Scientist: Which surface does this 65-residue minibinder cover on its target, an archaeal putative ribosomal RNA large subunit methyltransferase H?

The target sequence is: MGSLLFEVAFAFFPNGHHPMEIRWKDWFMVLSIRQRIEEAHSGVHGMGRFTVHAHGVPKEKAMRELIEMYGRRIKARGISIEFHSAKLEPDAYVDRLLTKRGNLILLDEGGEQDDSVAFAKRFEHWQLASDGVHFAIGPAEGWPDHLGLANLQRLSLSCMTFPHELATVLLVEQLYRATEIQRGSGYHKA

The starting binder is: MKITVTADAFKENGKLYVTVTFKDNETGEESTVEVSSDNPDVSEKKMEEIAEDAKLLGEEYAELQ

Co-folded model of the target and the binder:
């Protein structure tokens, strides 16, 4: 539902002797702007739709590449990624998340854990949620003490602690894996 | 601040546009990223929110340069 049409991103240089090339074509900034436009048009995040939220754009090149790779694979499968600027204070990030329509699930090391097959089964259940599902990766400094988070479902990727960028990579990879398990592909070999 | 970031969201010719402009304060050179949609049916309040978020994303991105 709701189409994102062709976008055109151009670098324009005024007349000058040393044009500065700003890396503004990065997939993550453009993707996040597109996602906000799409949300504004539809007004409804619905059944079969998932959005992964992260605080801050990925800084490490290897993490950016992995997130882009898996992100492109899962987009056609109803799973989008929205980056929120690190300039948002953690409480403001939470406030933005709480305005989103659909079930909001927090990534938290103390949350419920699954192996990949069990996670894929939960993913199938989440696909039936009439208003869709949002997964949120916490800020690098951790989730703030915010009353709006008190009763939300929490998911753990592992009992170990990971940097938020790596947690983003792991989540999008596991979502991709869940969709591959659903398709019966050979990607998951256990 | 070496790079000044501005952003805007506007409707033109039946389309919605969101732009982020990066100005190098030392050289005066500018670069603009434009994202557009064929469906302009977005409230002014939502357009303002999109522009503010786009500016914040642009500012973070400029700092990574």
């Amino acid at each position: 539902m709701g189409s994102l049409l062709f976008e055109v991103a151009f670098a324009f240089f005024p007349n000058g002797h040393h044009p500065m090339e700003i890396r503004w074509k990065d997939w993550f900034m453009v993707l996040s702007i597109r996602q906000r436009i799409e949300e504004a048009h539809s007004g409804v995040h619905g059944m079969g739709r998932f959005t992964v939220h992260a605080h801050g754009v990925p800084k490490e090149k290897a993490m950016r590449e992995l997130i882009e790779m898996y992100g492109r694979r899962i987009k056609a499968r109803g799973i989008s990624i929205e980056f929120h600027s690190a300039k948002l204070e953690p409480d403001a990030y939470v406030d933005r998340l709480l305005t989103k329509r659909g079930n909001l699930i927090l990534l938290d090391e103390g949350g419920e854990q699954d192996d990949s097959v069990a996670f894929a089964k939960r993913f199938e259940h989440w696909q039936l949620a009439s208003d869709g599902v949002h997964f949120a990766i916490g800020p690098a400094e951790g989730w703030p003490d915010h009353l709006g988070l008190a009763n939300l479902q929490r998911l753990s990727l592992s009992c170990m602690t990971f940097p938020h960028e790596l947690a983003t990579v792991l989540l999008v990879e596991q979502l991709y894996r869940a969709t591959e398990i659903q398709r019966g592909s050979g990607y998951h070999k256990a | 601040m070496k790079i000044t970031v501005t952003a805007d969201a506007f409707k033109e010719n039946g389309k919605l546009y969101v732009t982020v402009t990066f100005k190098d304060n030392e050289t005066g050179e500018e670069s603009t990223v434009e994202v557009s949609s064929d469906n302009p049916d977005v409230s002014e309040k939502k357009m303002e929110e999109i522009a503010e978020d786009a500016k914040l994303l642009g500012e973070e991105y400029a700092e990574l340069q």

Colleague: Its strands and helix cover a largely hydrophobic patch, including target W24, M29, I33 and I37, and reach the polar loops around target K59 and S85. The structures and binding effects I describe are plausible, but they are predictions, not measurements.

Scientist: Binder E60 hydrogen-bonds to target S85 and the backbone of V57 and A86. Does the E60L variant bind less or more avidly than the parent sequence, our best design so far?

Colleague: Far less avidly, by prediction, so E60 stays. No reliable pose emerges, probably because leucine's side chain cannot form those hydrogen bonds.

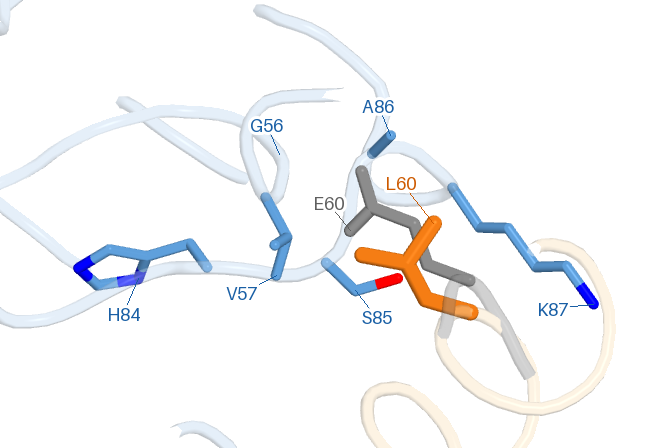
E60L near target V57, S85 and A86, with the old side chain gray, the new one orange and target residues blue. Only one of the repeated predictions is pictured each time, with dashes for its possible hydrogen bonds; a bond that most other predictions lack is treated as absent in the text.

Scientist: Binder E59 rests against target K87, beside E60 and its hydrogen bonds. How would you classify the effect of E59K with E60T on binding?

Colleague: Predicted binding is greatly decreased, and neither is kept. The binder has no dependable placement. Lysine may repel target K87 and threonine may be too short for the loops, but their effects cannot be separated.

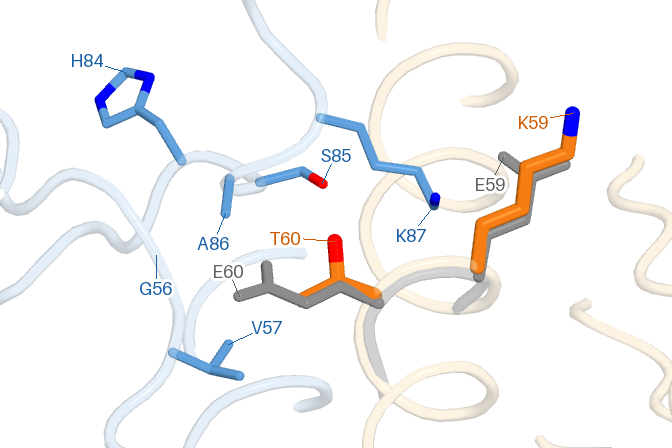
E59K and E60T overlaid on the earlier pose, near target V57, S85 and K87.

Scientist: Binder V20 only grazes target I33. Were the binder to carry V20L, how would it fare?

Colleague: Likely on par with the parent sequence, which stays. Leucine reaches target M29, while binder Y61 loses its packing on target R23, so gain and loss may cancel.

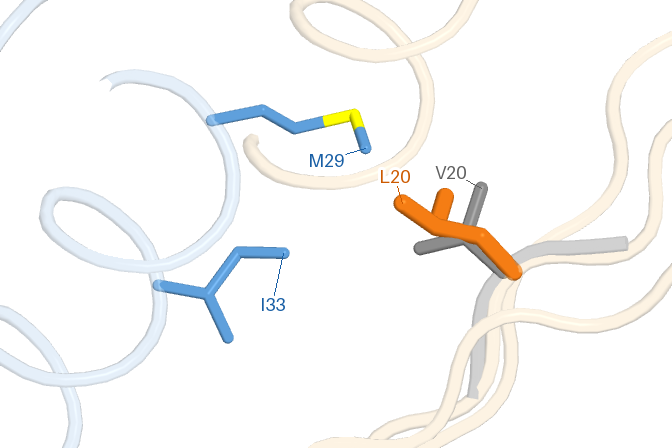
V20L beside target M29 and I33.

Scientist: Binder D53 forms salt bridges with target R36 and R96. Does D53W disrupt association?

Colleague: Yes, severely in the prediction, so D53 stays. Tryptophan lies against target S32, I33 and R36, but both bridges vanish, as do contacts such as binder A54 with target I33. Bulk seems a poor substitute for negative charge between two arginines.

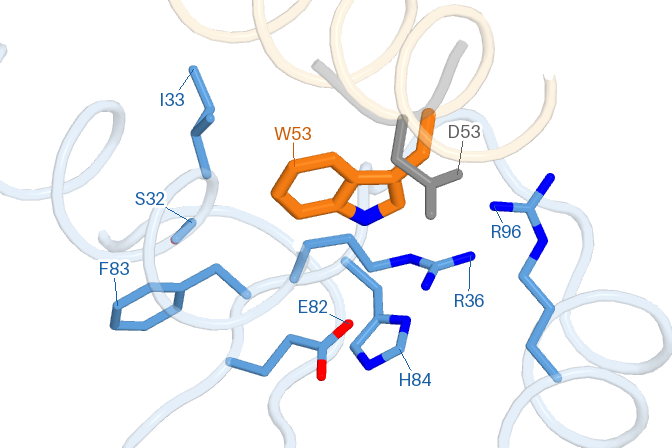
D53W among target S32, I33, R36 and R96.

Scientist: Binder Y61 touches target R23, W24 and D26, hydrogen-bonding to the R23 backbone, and binder L64 touches target K59. With Y61E and L64Y, is binding less or more avid?

Colleague: More avid, as modelled, and both enter the parent sequence. Y64 adds a hydrogen bond to the target K59 backbone, while E61 sits against the like-charged target D26. The new bond may outweigh that repulsion, though neither mutation is tested alone.

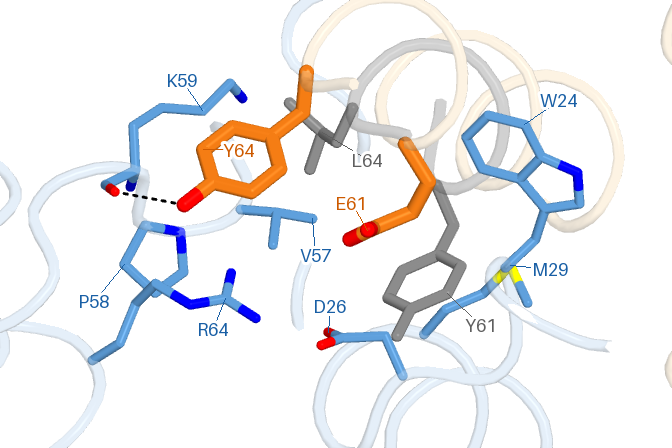
Y61E and L64Y near target W24, D26 and K59.

Scientist: Binder E34 has no steady target contact, and E61 adjoins target D26. Is binding increased, decreased or unchanged by E34K with E61Y?

Colleague: Decreased, by prediction, so both are dropped. K34 merely brushes target E7, V8 and A9, Y61 touches target D26, and binder F22 loses target W24. That loss may matter, but either mutation could be responsible.

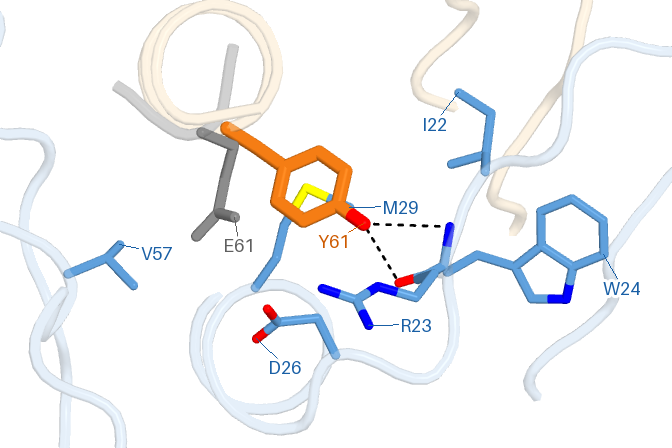
E61Y near target R23, W24 and D26.

Scientist: Binder S37 just reaches target I37, while D53 pairs with the two arginines. How would a variant with S37Y and D53Y fare?

Colleague: Likely far worse than the parent sequence, so neither stays. No trustworthy pose is found. Losing the salt bridges is a plausible cause, though the bulk of Y37 may contribute.

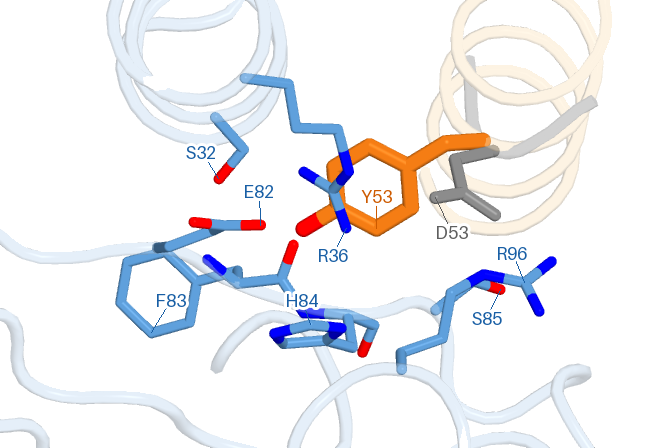
D53Y overlaid on the earlier pose, near target R36 and R96.

Scientist: Binder S36 makes no lasting contact with the target. Does S36E disrupt association?

Colleague: No, predicted association is promoted, and E36 joins the parent sequence. It lies against target F6, and binder E61 gains target W24, although binder Y64 loses its backbone hydrogen bond. The longer side chain may help through reach, since no salt bridge appears.

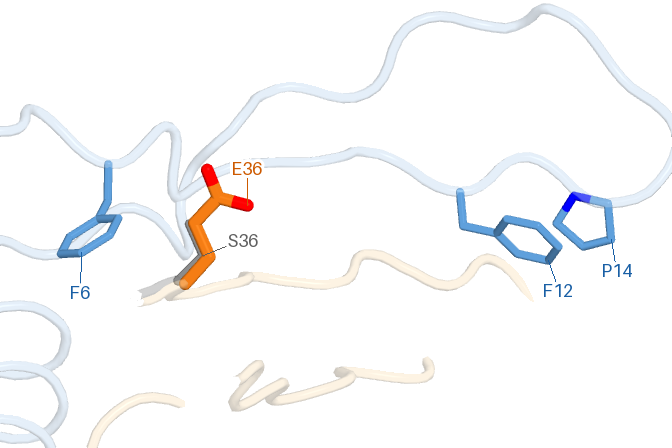
S36E near target F6, F12 and P14.

Scientist: Binder L16 leans on target I37. Does the L16V variant bind less or more avidly?

Colleague: Less avidly, as computed, so L16 stays. Valine still touches target I37, and other contacts appear, but binder N39 loses its hydrogen bond to target H41, and binder E52 a salt bridge to target R96. Perhaps the shorter side chain changes how the binder sits.

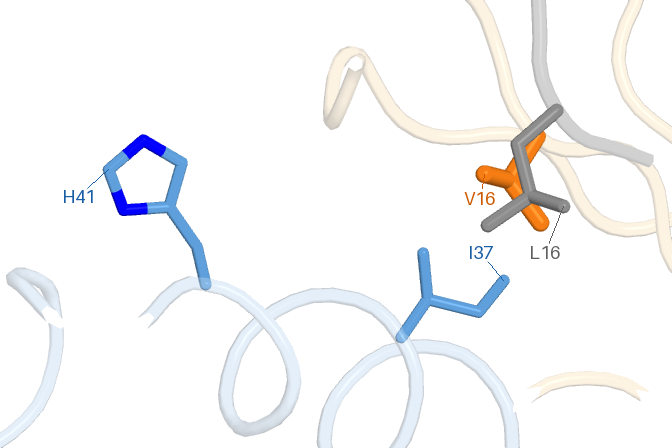
L16V beside target I37 and H41.

Scientist: Binder I50 contacts target R36 and I37, and binder Q65 contacts target R23 and W24. How do you classify I50F with Q65L?

Colleague: Expected binding is decreased, and neither is retained. F50 adds target A40, but binder V42 loses it. L65 keeps only target R23, and binder I3 and V33 also lose target W24. The ring may crowd its neighbours, though its share of the effect is unknown.

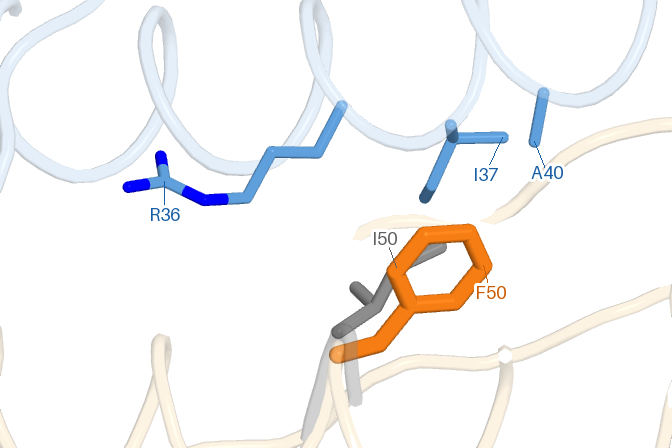
I50F against target R36, I37 and A40.

Scientist: Binder N39 rests on target H41 and hydrogen-bonds to it through its own backbone. How would the binder fare with N39D?

Colleague: Likely far worse, so N39 stays. Aspartate hardly meets target H41, the pose shifts, and binder I3, F22 and V33 all lose target W24. The two side chains are similar in size, which suggests this loop position tolerates the negative charge poorly.

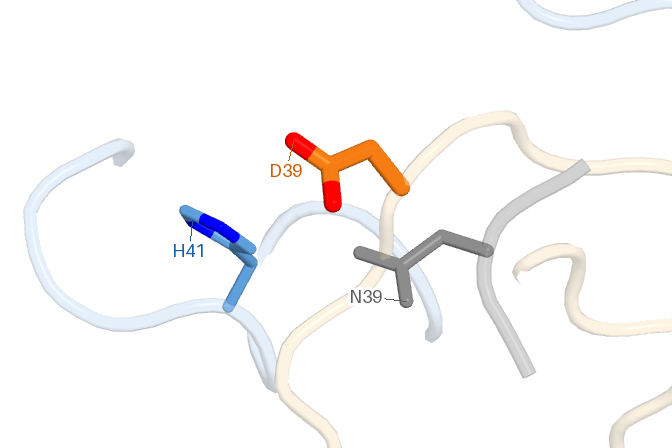
N39D beside target H41.

Scientist: Binder E61 lies against target W24 and the negatively charged D26. Does E61H disrupt association?

Colleague: No, the prediction is that association is promoted, and H61 is carried forward. Histidine keeps both contacts and hydrogen-bonds to the target W24 backbone. That bond and relief from repulsion probably outweigh the loss of the salt bridge between binder E52 and target R96.

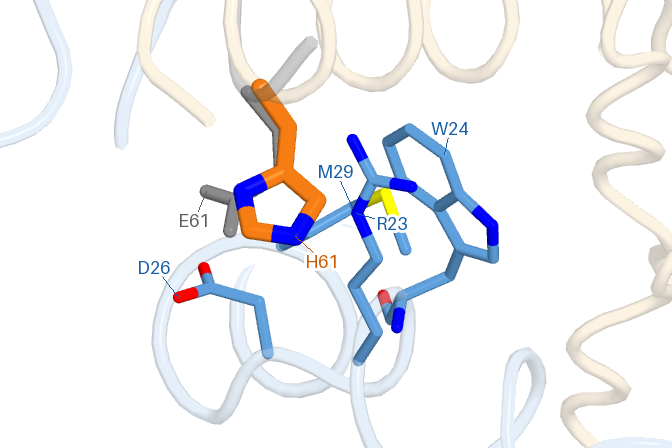
E61H near target W24 and D26.

Scientist: Binder V18 sits on target I33 and I37, and binder I50 on target R36 and I37. Do V18A and I50L together make binding less or more avid?

Colleague: Far less avid, as modelled, and both are discarded. L50 keeps the same partners, but A18 scarcely reaches either isoleucine, and binder E60 loses a salt bridge to target K59. Alanine may leave a gap in the hydrophobic patch, though leucine's different shape could also matter.

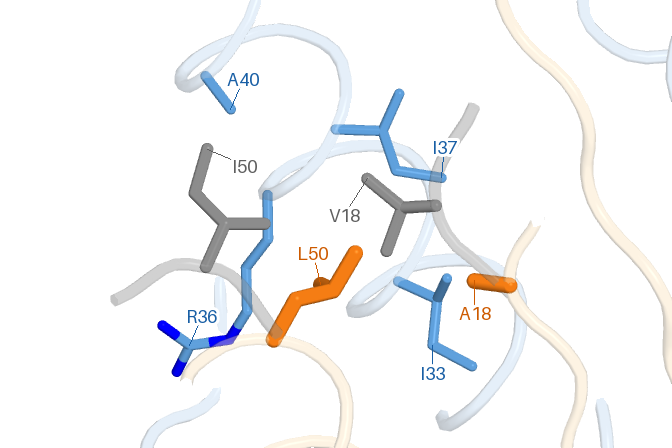
V18A and I50L near target I33, R36 and I37.

Scientist: Binder H61 touches target W24 and D26 and bonds to the W24 backbone. Is binding increased, decreased or unchanged by H61G?

Colleague: Greatly decreased in the prediction, so H61 stays. Glycine only skims target K25. Binder L57 gains target M29, but binder I3, F22 and V33 lose target W24. Removing the side chain probably leaves that region unsupported, and glycine may also loosen the binder's helix.

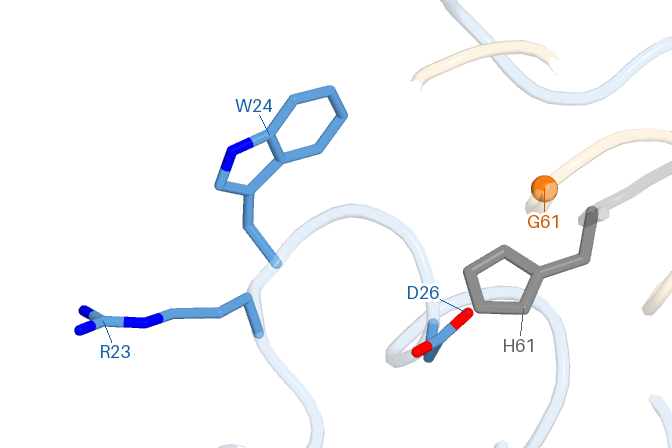
H61G near target R23, W24 and D26.

Scientist: Binder F22 nestles against target W24 and M29, and binder D53 bridges target R36 and R96. Were the binder to carry F22Y and D53F, how would it fare?

Colleague: Likely far worse, leaving the parent sequence unchanged. There is no convincing pose. As in the other D53 variants, lost charge is a likely reason, but tyrosine's hydroxyl might also suit the hydrophobic patch poorly.

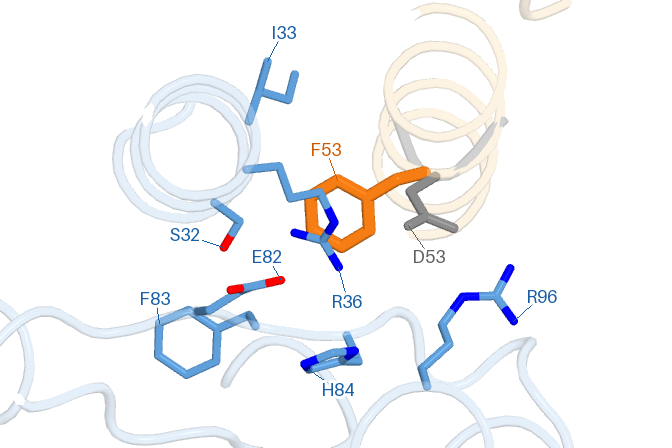
D53F overlaid on the earlier pose, near target I33, R36 and R96.

Scientist: Which design comes out best overall?

Colleague: The one carrying S36E, Y61H and L64Y relative to the start. It is predicted to bind far better than the starting binder, with a confidently modelled interface.

Its sequence is: MKITVTADAFKENGKLYVTVTFKDNETGEESTVEVESDNPDVSEKKMEEIAEDAKLLGEEHAEYQ

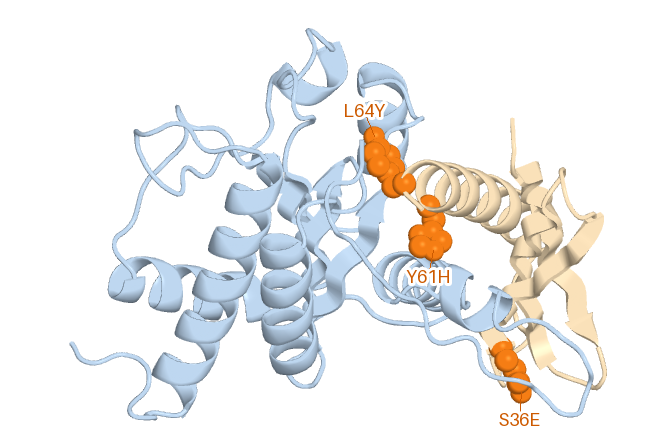
The final complex, with the target pale blue, the binder pale orange and the side chains from S36E, Y61H and L64Y as orange spheres.

Scientist: What does this target want from a binder?

Colleague: The predictions favor two acidic anchors on the binder's helix: D53 for target R36 and R96, and E60 for the target loops bearing V57, K59, S85 and A86. They also favor closely fitted hydrophobic side chains, with binder L16, V18 and I50 around target I37, and binder I3, F22 and V33 on target W24.

At the edges, they favor neutral N39 by target H41, and H61 by target W24 and D26. Binder E36 helps, although in the final model its backbone bonds to target R34 and the F6 contact is absent, so the reason is uncertain. Binder Y64, on target K59, has support only as part of a pair.

They disfavor hydrophobic replacements for the acidic anchors, aspartate at binder position 39, glycine at 61, and smaller side chains at 16 and possibly 18.